# Substitutions in a nanobody against a secreted protein from Caridea

Target, a secreted protein from Caridea (possibly one domain of it): MKPATLFVVFLCLMGASAQRRRTLESYFDSRKNIEKLIDCFVGVQACTAVEQKIKDQAIATMSNFGQCPVTHCKTQKEREDMQKSMQLLQTKYPDLWNRLVGALILGIDFGRK

Starting nanobody, numbered sequentially along the chain: EVQLAESGGGLVEPGGSLRLSCAASGRNVDFLLMGWGRQAPGKQRELVATIRGDGPTKYVDSVKGRFTISRDNAKNTVYLQMNSLKPEDTAVYYCNALYRFRGIIRPSSWGQGTQVTVSS

Structure prediction before any mutation:
């Protein structure tokens, strides 16, 4: 399976509102997947090009007090999905959410230096 | 829980000045980031300026040198001093925060904002 196939499959599943919500919630069932993504965001590991784009969207959203601007989330679906992803992170993994906001927005290096 | 109240908007001529205030309240709340955004008619909201609880500030390029954000920690109030106002600064200005309550960092809700109109 090519590396881009998992990303394309994820995007395709984001097409229906109910199916999109369930798929997004399922992604958040794996704490390890979220930790890996956050590790690249905060600089513990290198981000792939795809992960860097998601990082840029997340920074823009957190800097805009929870609302992803059109410069980074060009469709309403992207803005809604980012908002729901932030809510899921806050409710399911508040420690990882705090680590993410602390590192990227507040200049606090949780677990480094 | 957390309440933010914007004030200080008004009608001003180009080149004029206004000072916006944002009074924040909440018990057992740690305000980690506070800031101002604005939304002009028919446009998306844009960030204007932020101030971290430990002091550092950031500005969007279009307001650098003209706007100054500051906070009074004793009053939990954030100010936006707006100088050299231009017609393109016309917008509803709203205040937001990232705050910690019971160990969780949360964004504040949208307020009604305060209208700033720069018109000759």
């Amino acid at each position: 399976m090519k590396p881009a196939t998992l990303f394309v499959v994820f995007l395709c599943l984001m097409g229906a509102s109910a199916q999109r919500r369930r798929t997004l919630e399922s992604y958040f069932d794996s704490r390890k997947n979220i930790e890996k993504l956050i590790d690249c965001f905060v600089g513990v590991q290198a981000c792939t090009a795809v992960e860097q784009k998601i990082k840029d969207q997340a920074i823009a959203t957190m800097s805009n007090f929870g609302q992803c601007p059109v410069t980074h989330c060009k469709t309403q679906k992207e803005r809604e999905d980012m908002q729901k992803s932030m809510q899921l992170l806050q409710t399911k993994y508040p420690d990882l959410w705090n680590r993410l906001v602390g590192a990227l927005i507040l200049g606090i290096d949780f677990g480094r230096k | 829980e957390v309440q933010l109240a914007e004030s200080g908007g008004g009608l001003v001529e180009p080149g004029g000045s206004l000072r916006l205030s944002c009074a924040a309240s909440g018990r057992n709340v740690d305000f980690l980031l506070m800031g101002w955004g604005r939304q002009a008619p028919g446009k998306q909201r844009e960030l204007v300026a932020t101030i971290r609880g430990d002091g550092p500030t950031k500005y969007v390029d279009s307001v650098k040198g003209r706007f100054t954000i500051s906070r009074d920690n004793a009053k939990n109030t954030v100010y936006l001093q707006m100088n050299s106002l231009k017609p393109e600064d016309t917008a509803v200005y709203y205040c937001n925060a990232l705050y910690r309550f019971r160990g969780i960092i949360r964004p504040s809700s949208w307020g009604q904002g305060t209208q700033v109109t720069v018109s000759s």

All structures and binding outcomes here were computed, not measured.

## 1. Isoleucine 105 to valine

The mutant with CDR3 isoleucine 105 changed to valine was predicted to bind less avidly than the starting design. Isoleucine had rested against target Asn98 and Val101, while its backbone hydrogen-bonded to target Trp97 and Asn98. With valine, one carbon shorter, the complex could not be modelled reliably, so the need for isoleucine's reach is only an inference.

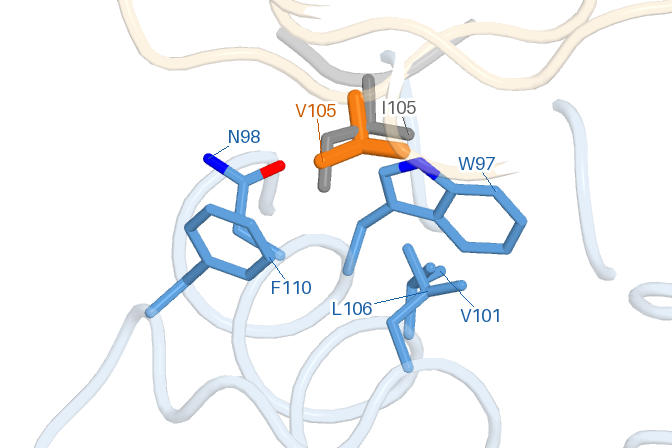
Isoleucine 105 (gray) to valine (orange), with target Trp97, Asn98 and Val101 among the residues in blue. Dashes in these pictures mark polar contacts in a single prediction; the text goes by what most predictions agree on, which may be fewer bonds.

## 2. Proline 107 to methionine

For proline 107 to methionine, in CDR3, predicted binding was higher. Proline had touched target Phe65, and methionine reached Gly66 and Trp97 as well. Those contacts need not explain the gain, since removing proline also frees the backbone. The substitution was kept.

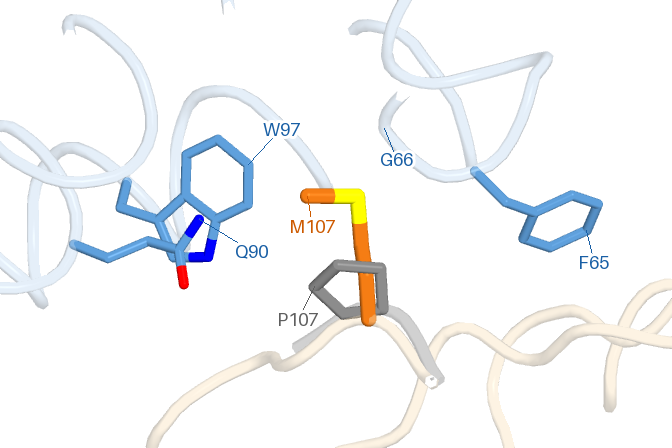
Proline 107 to methionine, with target Phe65, Gly66 and Trp97.

## 3. Leucine 98 to tyrosine

With CDR3 leucine 98 changed to tyrosine, predicted affinity rose. Leucine had met only target Phe65. Tyrosine also lay against target Met62, Val101 and Ile105 and hydrogen-bonded to the Met62 backbone. Its ring and polar tip seemed to suit a hydrophobic patch with an exposed backbone group, and it was carried forward.

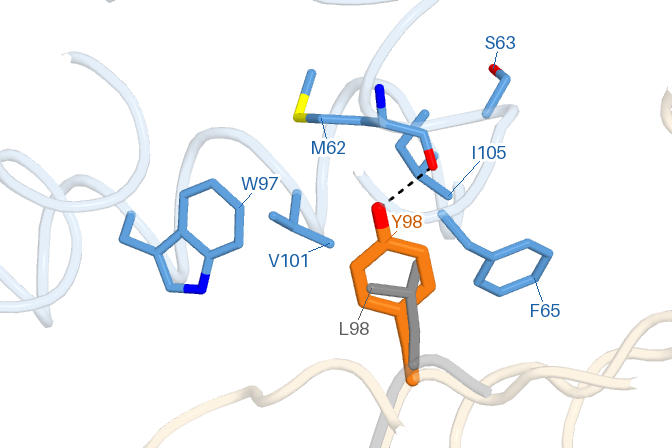
Leucine 98 to tyrosine, with target Met62, Phe65, Val101 and Ile105.

## 4. Glycine 103 to tyrosine

Glycine 103 to tyrosine, in CDR3, likely left complex formation unaffected and was not kept. Both residues hydrogen-bonded to target Asn98 through their backbone, and the ring found no partner. A new bond from the backbone of framework Arg45 to target Asn64 brought no evident benefit.

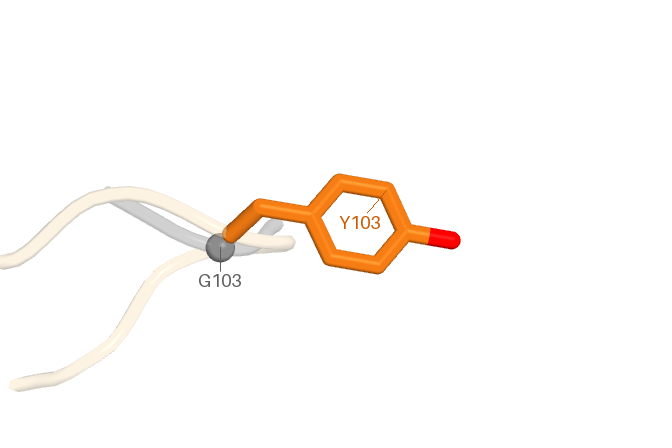
Glycine 103 to tyrosine, with no target residue close enough to draw.

## 5. Tyrosine 98 to arginine

The tyrosine 98 to arginine variant showed far poorer predicted binding than the best design so far. Tyrosine's contacts around target Met62 and Phe65 gave way to a complex too uncertain to interpret. Burying a charge among hydrophobic side chains is costly, which may have been the cause.

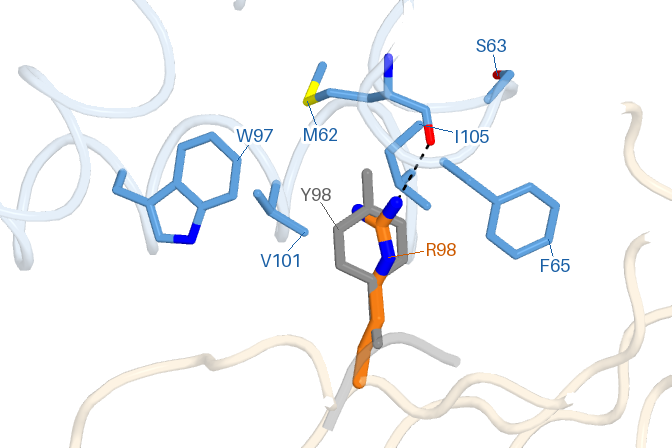
Tyrosine 98 to arginine, with target Met62, Phe65 and Val101.

## 6. Alanine 97 to phenylalanine

Alanine 97 to phenylalanine, in CDR3, produced essentially unaltered predicted binding, so alanine stayed. Either residue only grazed target Phe65, suggesting that a larger side chain here added little to the interface.

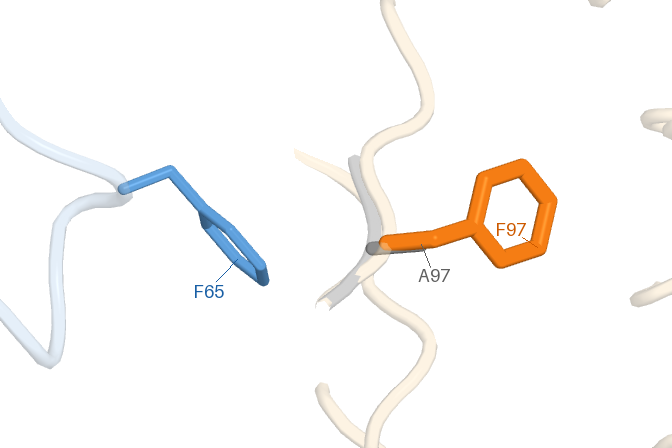
Alanine 97 to phenylalanine, with target Phe65.

## 7. Arginine 100 to lysine

The mutant with CDR3 arginine 100 changed to lysine was expected to bind about as well as the best design so far. The positive charge was preserved, and neither residue made lasting contact with the target. Arginine stayed.

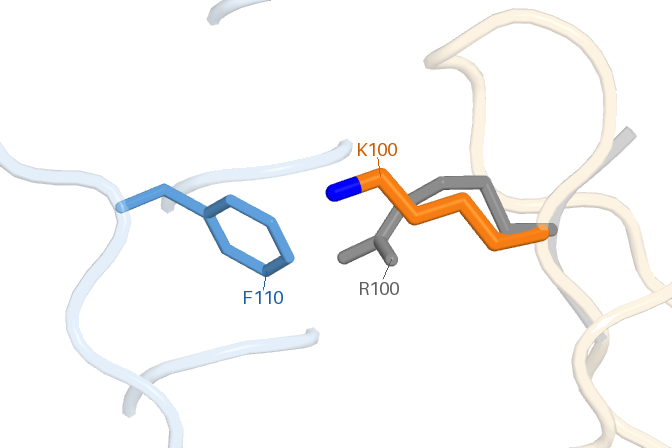
Arginine 100 to lysine, with target Phe110.

## 8. Glycine 35 to glutamine

For glycine 35 to glutamine, in CDR1, predicted binding was lower. Glycine had skimmed target Phe65, and glutamine brushed Met62 too. The binder shifted, so that its Arg45 met Phe65 while its Tyr98 lost that contact. There was probably too little room for this long polar side chain.

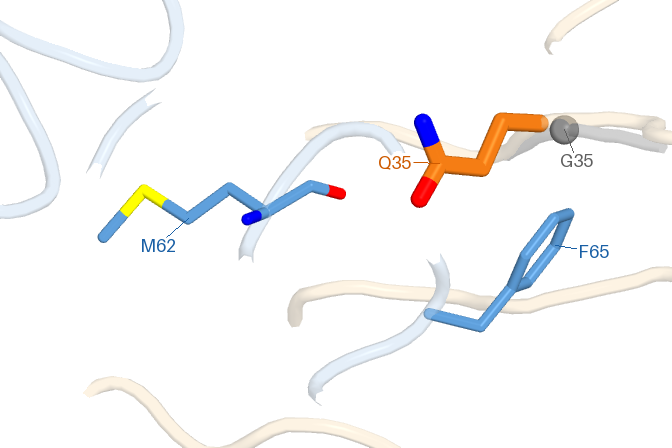
Glycine 35 to glutamine, with target Met62 and Phe65.

## 9. Tyrosine 98 to tryptophan

With tyrosine 98 changed to tryptophan, predicted affinity fell. Tryptophan kept tyrosine's contacts, including the bond to the target Met62 backbone, and added target Trp97. Binder Leu33 gained target Ile105, but binder Leu32 lost target Leu106. The bulkier ring may have disturbed the surrounding fit despite touching more of the target.

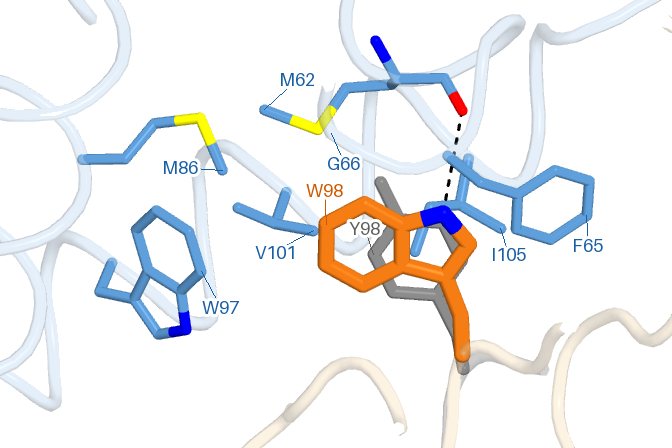
Tyrosine 98 to tryptophan, with target Met62, Phe65 and Trp97.

## 10. Glycine 53 to serine

Glycine 53 to serine, in CDR2, likely favored complex formation and was kept. Neither residue held a contact with the target. Elsewhere, binder Leu32 reached target Ile108, and the binder Arg45 backbone bonded to target Asn64. Binder Arg52 lay against target Leu106 but lost its bond to that residue's backbone. Serine may have acted indirectly by restricting the loop, though the contacts do not establish this.

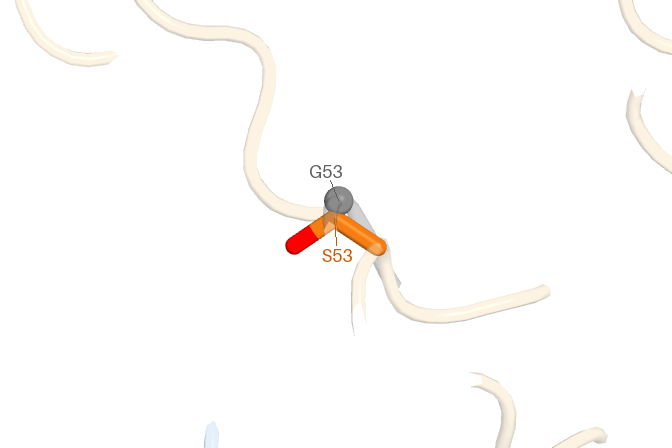
Glycine 53 to serine, with no target residue close enough to draw.

## 11. Tyrosine 98 to alanine

The tyrosine 98 to alanine variant showed far poorer predicted binding. In the best design so far, tyrosine bonded to the target Met62 backbone and touched target Phe65, Val101, Ile105 and Leu106. Alanine maintained none of this, presumably leaving the patch unfilled. Binder Leu32, Gln44 and Arg45 also lost interactions, and gains by Leu47 and Arg52 did not compensate.

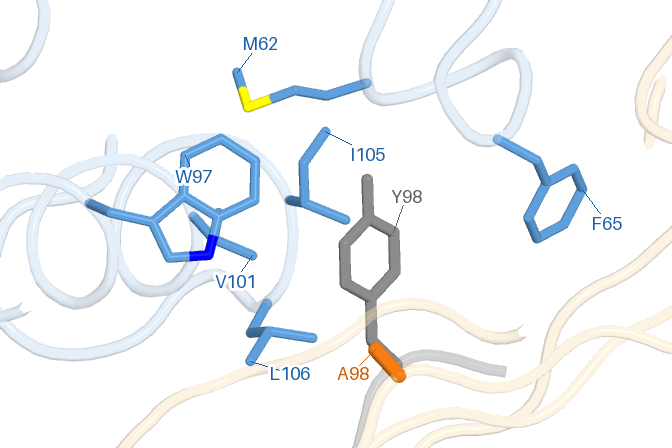
Tyrosine 98 to alanine, with target Met62, Phe65, Val101 and Leu106.

## 12. Tyrosine 98 to leucine

Returning tyrosine 98 to leucine produced weaker predicted binding. Leucine retained only target Phe65, and the backbones of binder Arg45 and Leu47 lost their bonds to target Asn64. Its loss was smaller than alanine's, suggesting that hydrophobic bulk helped but could not replace tyrosine's reach and hydrogen bond.

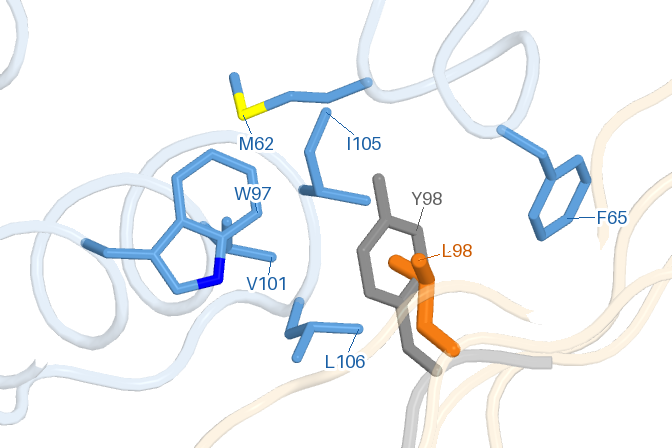
Tyrosine 98 to leucine, with target Met62, Phe65 and Val101.

## 13. Isoleucine 104 to tyrosine

The mutant with CDR3 isoleucine 104 changed to tyrosine was expected to bind much like the best design so far. Both residues leaned on target Pro94, and the hydroxyl gained no hydrogen bond. Isoleucine stayed.

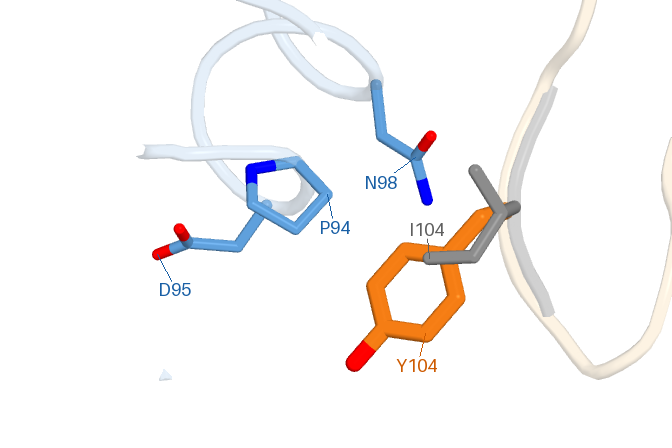
Isoleucine 104 to tyrosine, with target Pro94, Asp95 and Asn98.

## 14. Methionine 107 to threonine

For methionine 107 to threonine, predicted binding was steady, although the contacts with target Phe65, Gly66 and Trp97 disappeared. This suggested that the earlier gain owed more to removing proline than to methionine's packing. Methionine was retained.

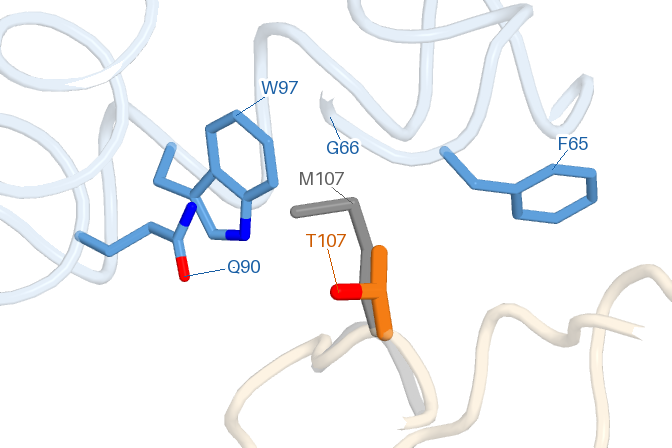
Methionine 107 to threonine, with target Phe65, Gly66 and Trp97.

## 15. Isoleucine 104 to leucine

With isoleucine 104 changed to leucine, predicted affinity held steady. The isomer touched target Pro94 just as isoleucine had, so the position of the branch seemed unimportant. The substitution was not adopted.

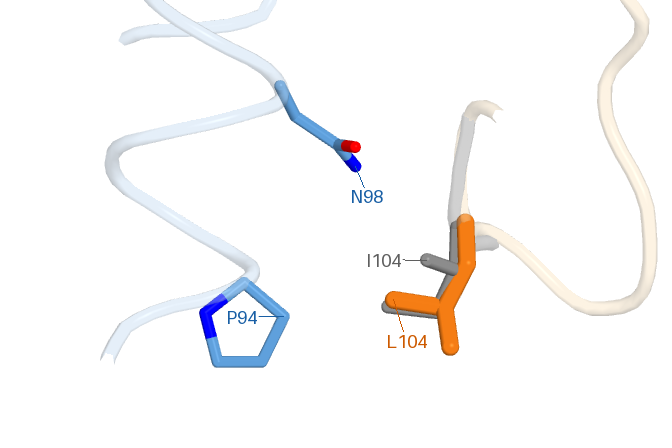
Isoleucine 104 to leucine, with target Pro94 and Asn98.

## 16. Asparagine 96 to threonine

Asparagine 96 to threonine, in CDR3, likely disfavored complex formation. Both residues touched target Phe65, so the direct contact did not explain it. Binder Leu32 lost target Ile108, binder Leu47 traded its bond to target Asn64 for contact with Phe65, and binder Arg52 regained its bond to target Leu106. Threonine's branching may have altered how the binder sat.

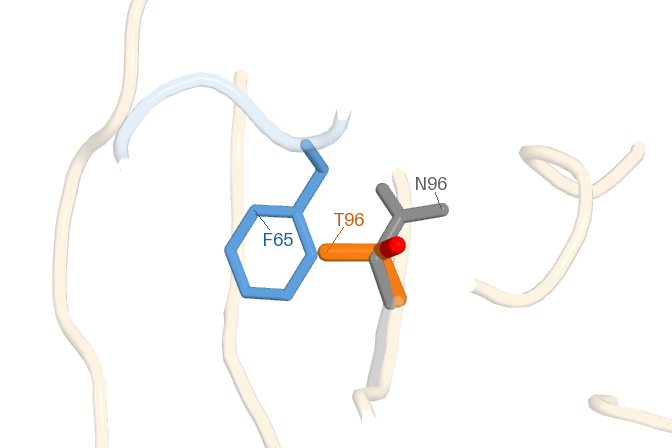
Asparagine 96 to threonine, with target Phe65.

## 17. Isoleucine 104 to phenylalanine

The isoleucine 104 to phenylalanine variant showed essentially unchanged predicted binding and was not kept. The ring met target Pro94 as isoleucine had, suggesting that any sizeable hydrophobic surface might serve there.

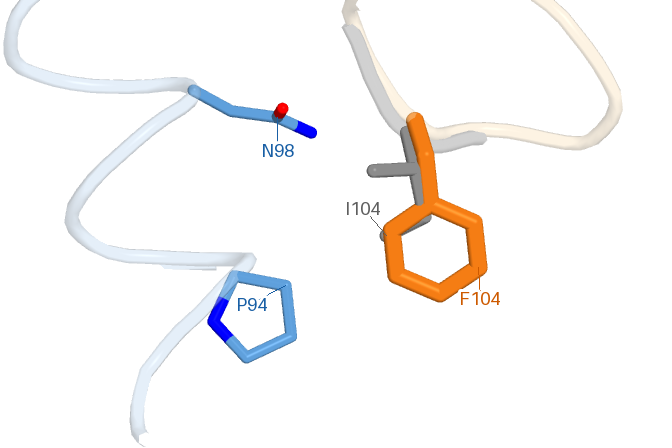
Isoleucine 104 to phenylalanine, with target Pro94 and Asn98.

## The final design

The best design overall carried proline 107 to methionine, leucine 98 to tyrosine and glycine 53 to serine. Its interface was modelled with confidence, and it was predicted to bind far better than the starting nanobody.

Final sequence: EVQLAESGGGLVEPGGSLRLSCAASGRNVDFLLMGWGRQAPGKQRELVATIRSDGPTKYVDSVKGRFTISRDNAKNTVYLQMNSLKPEDTAVYYCNAYYRFRGIIRMSSWGQGTQVTVSS

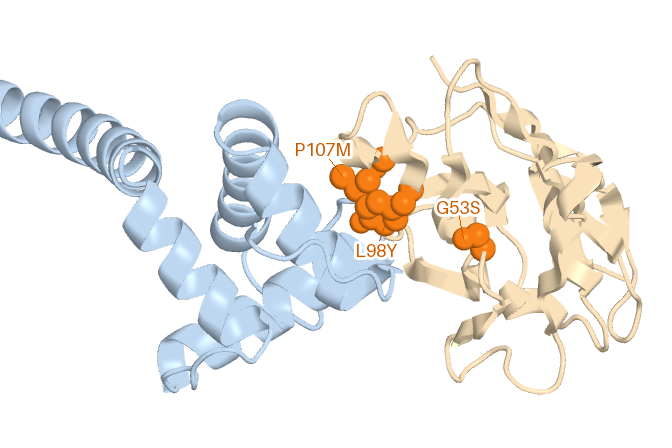
The final complex, with the target pale blue, the binder pale orange and the substituted side chains as orange spheres.

## What this target wants from a binder

The predictions favored covering the target's loop residue Phe65 and the neighboring helical surface of Trp97, Val101, Ile105 and Leu106. Binder position 98 did best with tyrosine, a ring that spanned much of this patch and bonded to the target Met62 backbone. Smaller, bulkier and charged replacements all did worse. Binder position 105 favored isoleucine over valine, and its backbone, with that of Gly103, bonded to target Asn98.

Around this core, binder Leu32 and Leu33 supplied hydrophobic contact with target Leu106. Framework Gln44, Arg45 and Leu47 hydrogen-bonded along the target stretch from Asn64 to Val70, though these binder residues were never varied.

Elsewhere in the binder, the predictions favored serine at 53, asparagine at 96, glycine at 35, and methionine or threonine at 107. They argued against proline at 107, threonine at 96 and glutamine at 35. Positions 97, 100, 103 and 104 tolerated the substitutions tried but gained nothing from them.